# A minibinder against a Pseudomonas DUF4242 domain-containing protein

The target is a DUF4242 domain-containing protein from Pseudomonas.

Target sequence: MKRYVIERHIPRAGQMNQAELAVAARHSHQVLKGLGGDIQWLHSYVTDDKLFCIYLAESPELIRRHAQISGFPADRITEVCNVLDAGHAAC

Starting binder sequence: DDDEDFEEIYEELRDIFERDFKPRFISIFNAVKADDDDDDDDDDDLIEAAIRVFARLFYFRTKRYFPKVSRSLIFRLFRRLLSLLA

Computed backbone of the complex, before any changes:
Amino acid sequence: MKRYVIERHIPRAGQMNQAELAVAARHSHQVLKGLGGDIQWLHSYVTDDKLFCIYLAESPELIRRHAQISGFPADRITEVCNVLDAGHAAC
Amino acid sequence: DDDEDFEEIYEELRDIFERDFKPRFISIFNAVKADDDDDDDDDDDLIEAAIRVFARLFYFRTKRYFPKVSRSLIFRLFRRLLSLLA
């Protein structure tokens, strides 16, 4: 599988309370269960008006299909080539 | 005018709601009823959160495929369709 960053414009996303976040997560998870094992949600960063969702998927078409079924926007899907962290500095 | 376009679009949007949103909304509603040992405030908060989340998701789905439909019409349709679940 490849790693992707999905940008989702959701006005006032950062103002969602814990109940709203739980509903959104449950809904996304149920849609993903219907799509099978070739797509996997790792986590999301919730900012003021945008989500950055980190997925593993066999193709970006599966991510688009999840978006179509769930209603979550997928405004930009970017393949992650590498993850740079402090471990790289320690070589 | 918009009313004539509305009737043609309404059945498409109803089909989307019933296929893609209604079952998942009902699942959340039933989960809330199963936890009915808590105060009513907690139950109302989760139901209202579900309404707000699914209203937004329905809006995004509708705008992607029917960009001419106004925001106010989409939310009015959502509320009408949601009321039919009661």

All structures here are predicted, and each outcome is computed from those models rather than measured.

## Helix 1 and the face of helix 2

Round 1 makes the binder edit p.Ala31Ser, and the result scores about level with the starting design. Ala31, on helix 1, only grazes the target's Arg26, whereas serine offers it a hydrogen bond. A bond this peripheral probably earns little, since water can satisfy both partners too. The starting design remains the running best.

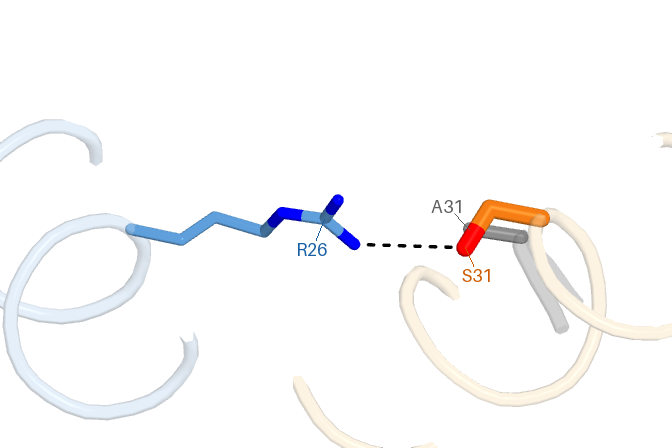
The binder edit p.Ala31Ser beside target Arg26, with the old side chain gray, the new one orange and the target's residues blue. Throughout, dashed lines are the polar contacts of just the one model drawn; the text counts only contacts that most of the models share.

Round 2 pairs p.Phe21Tyr with p.Arg56Phe and is predicted to impair binding. Before the edits, Phe21 on helix 1 brushes target Ser70, and Arg56 on helix 2 hydrogen-bonds to the backbone of target Pro11, despite lying near the like-charged target Arg12. The variant cannot be docked with confidence, so its contacts are unknown. Phenylalanine cannot supply that hydrogen bond, but either edit could be responsible, and both are dropped.

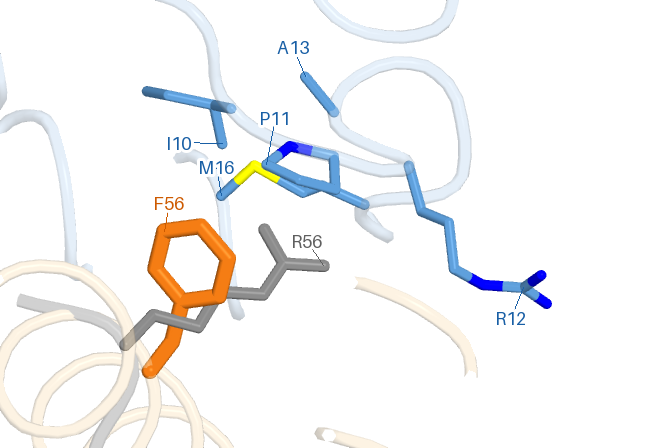
The edit p.Arg56Phe, with target Ile10, Pro11, Arg12, Ala13 and Met16.

Round 3 tries p.Arg24Pro alone, which scores above the running best and replaces it. Arg24, in helix 1, lies against target His27 and Val31; proline keeps only His27. A lost contact does not explain a gain. Perhaps it helps to remove a long, positive side chain near target Arg26, or proline adjusts the helix favorably.

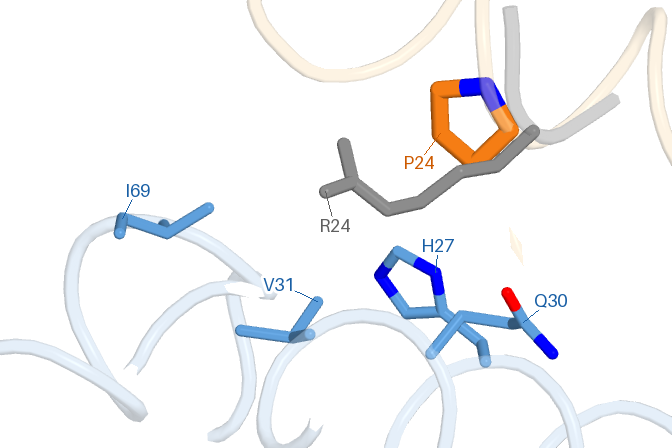
The edit p.Arg24Pro, with target His27, Gln30, Val31 and Ile69.

In round 4, p.Ala49Val, p.Phe54Leu and p.Arg61Lys together score far below the running best and are discarded. On helix 2, Ala49 rests on target Ala19 and Glu20, and valine reaches Val23 as well. Leu54 keeps the phenylalanine's contact with target His27, and Lys61 keeps the arginine's packing and backbone hydrogen bond at target Gln68. So little changes that the contacts leave the large drop unexplained, though a branched side chain may crowd position 49.

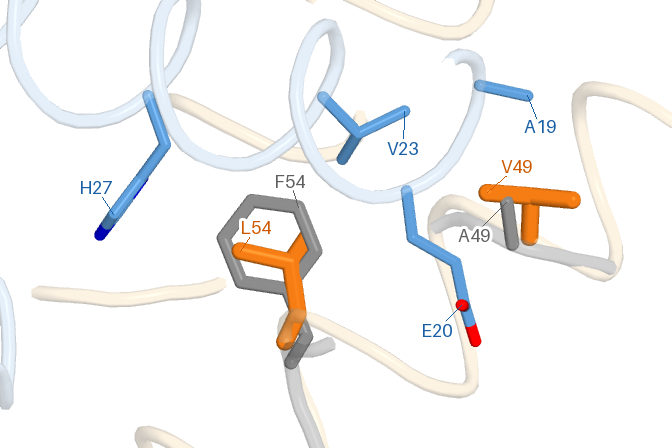
The edits p.Ala49Val and p.Phe54Leu, with target Ala19, Glu20, Val23 and His27.

Round 5 combines p.Arg52Leu and p.Phe60Tyr, a pair predicted to impair binding. Both sites on helix 2 give something up. Arg52 forms a salt bridge with target Glu20, which leucine can only skim. Phe60 sits against target Ile10, Pro11 and Pro73, while tyrosine holds only Pro73, perhaps because its hydroxyl suits this nonpolar patch poorly. Either loss could account for the result, and neither edit is kept.

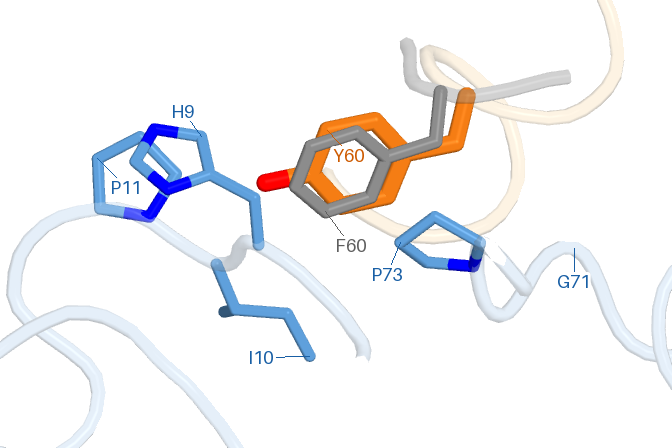
The edit p.Phe60Tyr, with target His9, Ile10, Pro11, Gly71 and Pro73.

Round 6 brings p.Ile28Phe, p.Phe29Arg and p.Phe60Val, and is predicted to improve binding. On helix 1, Ile28 contacts target Val23 and Arg26, and the broader phenylalanine adds His27. Position 29 has no lasting target contact as either residue. Val60 lets go of target Pro11 but retains Ile10 and Pro73.

The neighbors shift too: binder Phe21 settles on target Gly71, binder Arg56 exchanges its bond to target Pro11 for packing on Ile10, and binder Leu57 leaves target His27. The new ring at 28 is a plausible contributor, but the credit cannot be divided. All three edits enter the running best.

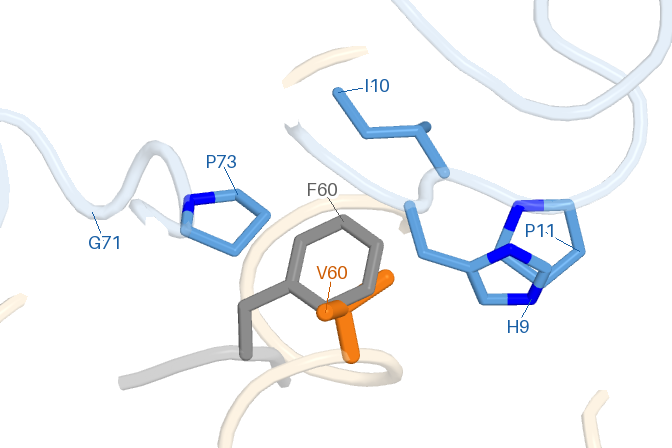
The edit p.Phe60Val, with target His9, Ile10, Pro11, Gly71 and Pro73.

## The edges near the target's loops

With p.Asp15Glu, p.Ala31Ser and p.Tyr59Glu, round 7 scores about the same as the running best, which stays. Position 15 remains clear of the target, and Ser31 comes only lightly against target Arg26 and Gln30, where alanine had no steady contact. On helix 2, Tyr59 grazes target Pro11, and glutamate instead forms a salt bridge with target Arg12.

Binder Arg64 also pairs with target Asp75, and binder Val60 reaches target Pro11. Against that, binder Arg56 approaches target Arg12 and binder Phe21 leaves target Gly71. These changes may cancel, or the salt bridges may simply be worth little.

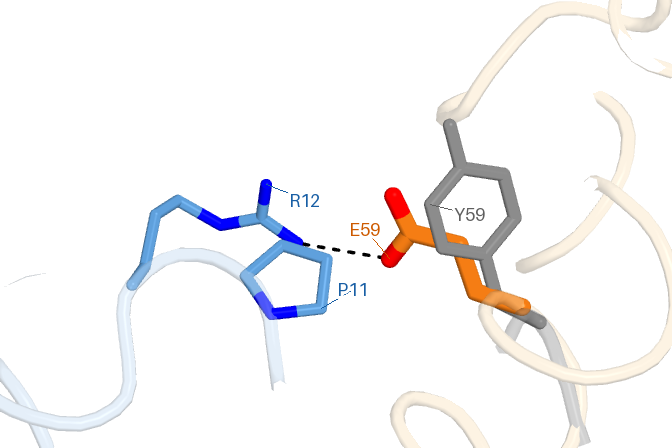
The edit p.Tyr59Glu, with target Pro11 and Arg12.

Round 8, comprising p.Ile9Val, p.Asp20His and p.Arg61Glu, scores below the running best and is set aside. Position 9 is away from the interface, and position 20 on helix 1 skims target Gln68 and Ile69 before and after. Arg61 has faint contacts with target Ala67, Gln68 and Gly71 that glutamate loses, and binder Leu46 comes off target Val23. The charge reversal at 61 is a suspect, although it is not tested alone.

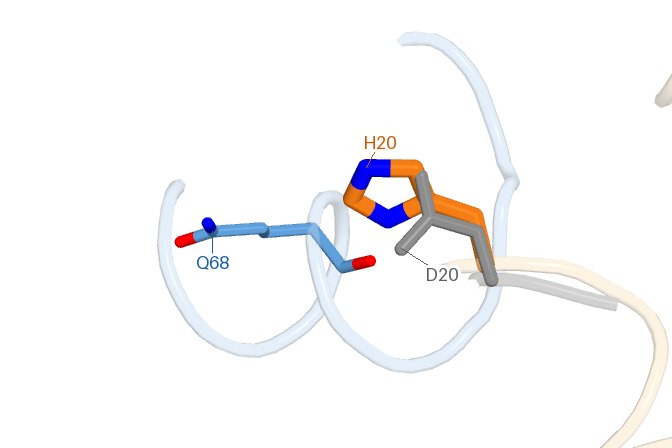
The edit p.Asp20His, with target Gln68.

Round 9 introduces p.Phe21Met and p.Asp42Leu, and the pair scores above the running best. Methionine touches target Gly71 more lightly than the ring did, and position 42, in a binder loop, has no steady target contact either way. The visible gains lie elsewhere: binder Arg56 leaves target Ile10 to lie on Met16 and form a salt bridge with Glu20, and binder Tyr59 settles on target Pro11. The effect is probably indirect, through a small reseating of helix 2. Both edits are carried forward.

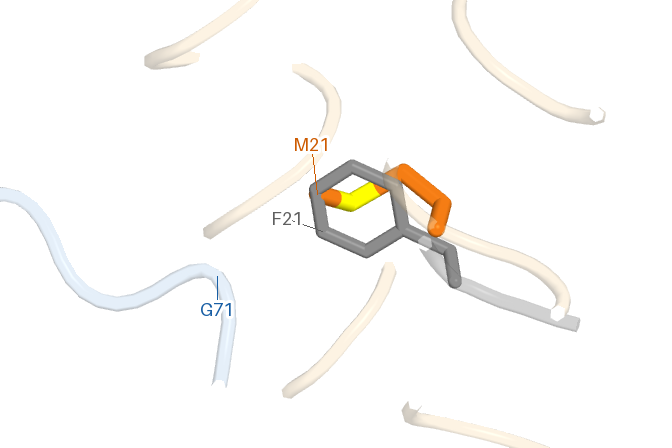
The edit p.Phe21Met, with target Gly71.

Round 10 tests p.Asp36Tyr with p.Tyr59Glu and leaves predicted binding essentially unchanged. Loop position 36 stays out of contact. Glu59 preserves the tyrosine's packing on target Pro11 and again bridges to Arg12. Meanwhile binder Arg56 moves its backbone hydrogen bond from target Arg12 to Pro11, regains Ile10 and nears the charge of Arg12, and binder Phe28 loses target Arg26. Once more the new salt bridge comes with no net gain, and the edits are not kept.

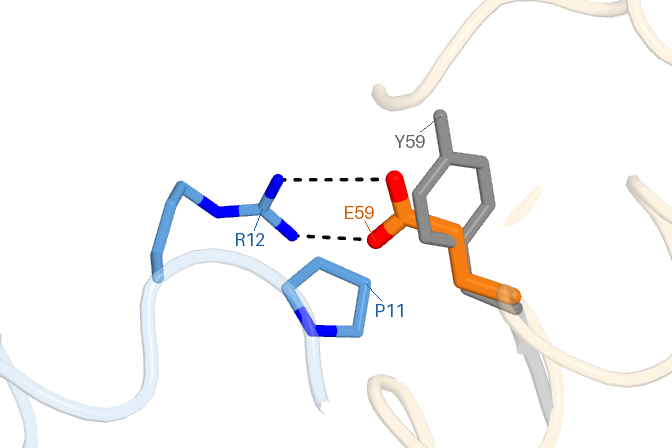
The edit p.Tyr59Glu, drawn with target Pro11 and Arg12.

## Along helix 2 and across to Phe28

In round 11, p.Val53Ile and p.Arg61Pro are predicted to impair binding severely. Val53 normally nestles against target Glu20 and Val23, while Arg61 just reaches target Gly71. No reliable complex emerges for the variant. Proline lacks a backbone NH and could disrupt helix 2, and isoleucine could overfill its site, but the two cannot be separated. Both are dropped.

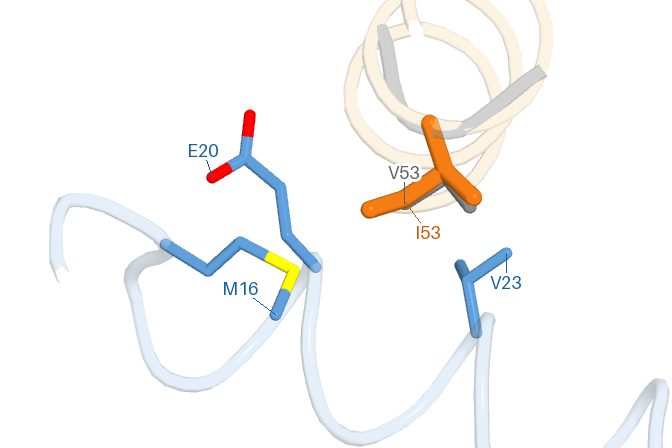
The edit p.Val53Ile, with target Met16, Glu20 and Val23.

Round 12 makes the single edit p.Arg56Tyr, which scores far below the running best. Arg56 hydrogen-bonds to the backbone of target Arg12, lies along Met16 and pairs with Glu20. Tyrosine gives up all of this for a glancing contact with target Pro11. Binder Phe28 also loses target His27, and a new bond from binder Arg61 to the target Gln68 backbone does not compensate. The site appears to need a long, flexible, positive hydrogen-bond donor, which also fits the phenylalanine result in round 2. Arginine stays.

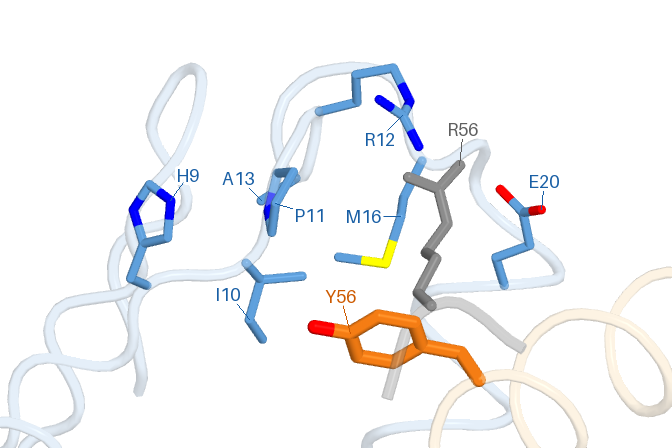
The edit p.Arg56Tyr, with target residues including Pro11, Arg12, Met16 and Glu20.

Round 13 joins p.Phe28Val to p.Arg64Lys and scores below the running best, so neither is retained. Phe28 spans target Val23, Arg26 and His27, whereas valine reaches only His27. Position 64 has no steady target contact with either side chain. The lost coverage at 28 is the likelier cause, in keeping with round 6.

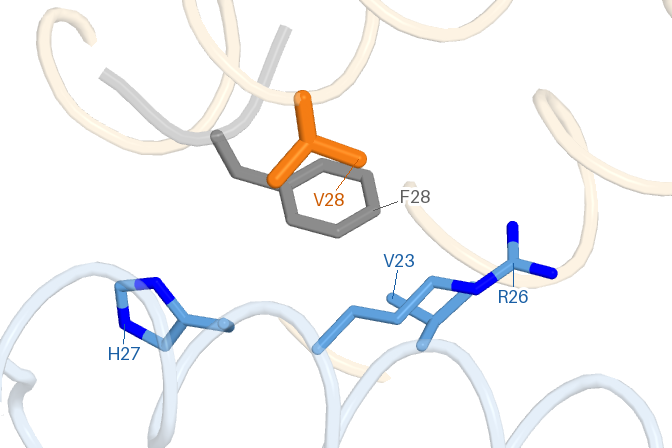
The edit p.Phe28Val, with target Val23, Arg26 and His27.

## The binder's periphery

Round 14 applies p.Ala31Leu and p.Arg71Met, which together are predicted to impair binding. Ala31 now rests on target Gln30, and the larger leucine makes a poorer contact. Arg71, on helix 3, lies against target Arg12 despite their like charges; methionine removes the repulsion but only brushes Pro11 and Arg12. Binder Arg56 also leaves target Met16 and shifts its backbone bond from Arg12 to Pro11. The lost packing may outweigh any electrostatic relief, and the edits are dropped.

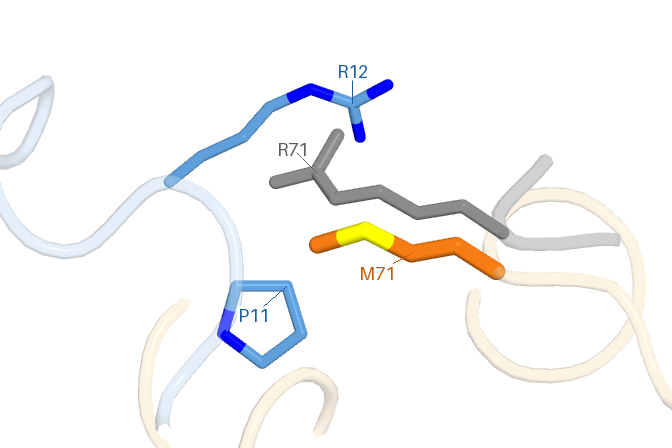
The edit p.Arg71Met, with target Pro11 and Arg12.

Round 15, with p.Val32Tyr and p.Ala49Ile, scores below the running best and is not adopted. Tyr32, on helix 1, leans on target Arg26, which valine hardly reaches. Ile49 adds target Val23 to the alanine's Ala19 and Glu20, and binder Val53 gains target Ala24. However, binder Ala50 loses target Val23, and binder Arg52 no longer packs against target Glu20. As in round 4, extra bulk at 49 may be pushing its neighbors off the target.

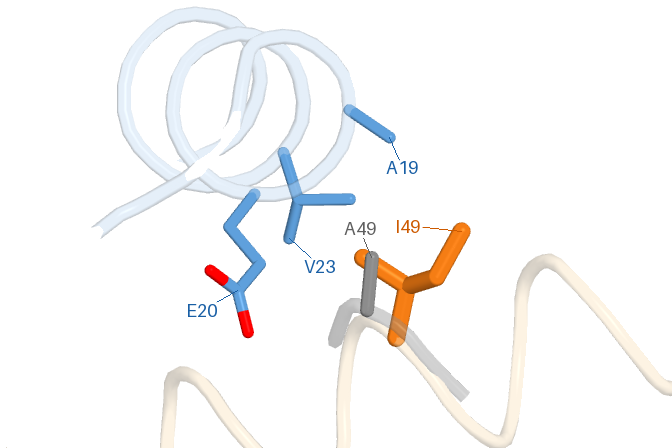
The edit p.Ala49Ile, with target Ala19, Glu20 and Val23.

The round 16 edits, p.Val32Ile and p.Asp35Glu, score on a par with the running best, which stands. Both positions on helix 1 graze target Arg26. Isoleucine does no more, while the longer glutamate forms a salt bridge with it. As with serine in round 1, a polar contact to this arginine seems to add little.

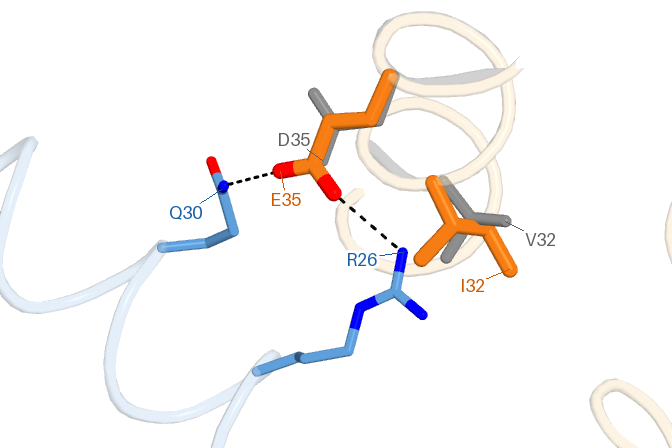
The edits p.Asp35Glu and p.Val32Ile, with target Arg26 and Gln30.

Round 17 makes p.Glu4Asp, with no appreciable effect on predicted binding. The edit keeps the charge at a helix 1 position that has no steady target contact before or after, and it is not taken up.

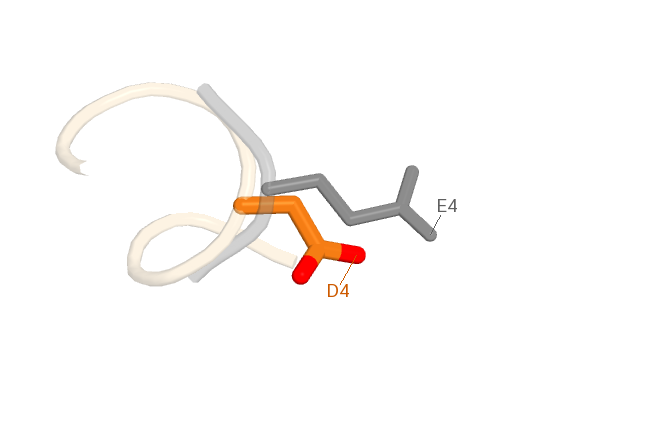
The edit p.Glu4Asp, with no target residue close enough to be drawn.

## The interface as a whole

The overall best is the round 9 design, carrying p.Phe21Met, p.Arg24Pro, p.Ile28Phe, p.Phe29Arg, p.Asp42Leu and p.Phe60Val. It scores far above the starting design, and its interface is modelled with confidence.

Final binder sequence: DDDEDFEEIYEELRDIFERDMKPPFISFRNAVKADDDDDDDLDDDLIEAAIRVFARLFYVRTKRYFPKVSRSLIFRLFRRLLSLLA

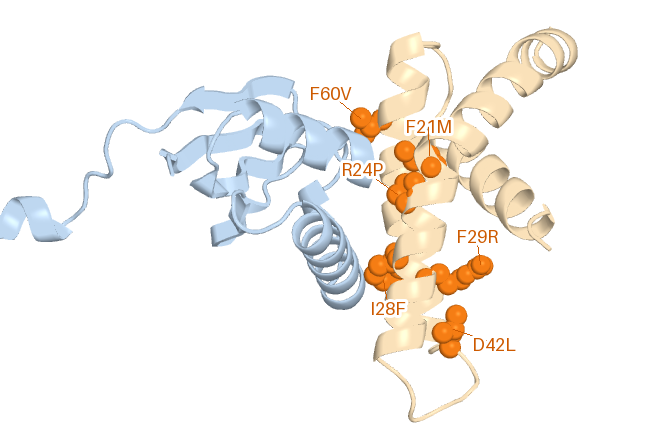
The whole final complex, with the target pale blue, the binder pale orange and the side chains that differ from the start as orange spheres.

The predictions favor a binder that fits closely along the target helix from Ala19 to His27. That means small side chains at binder positions 49, 50 and 53, a broad ring at 28 across target Val23, Arg26 and His27, and Phe54 beside target His27. Against the target's loops, they favor nonpolar packing, with binder Leu57 on Gly71 and Phe72 and binder Val60 on Ile10 and Pro73. The best-supported single requirement is binder Arg56, which engages target Arg12's backbone, Met16 and Glu20, with binder Arg52 also pairing with Glu20. Proline is favored over arginine at binder position 24, for reasons the contacts leave open.

The predictions argue most firmly against an aromatic residue at binder position 56. Less certainly, since these edits never come alone, they disfavor branched bulk at 49, a small residue at 28, leucine at 31, tyrosine at 60, and the loss of arginine at 52, 61 or 71, particularly to a proline within helix 2. Extra salt bridges to target Arg12 or Arg26 are tolerated but bring no net predicted gain.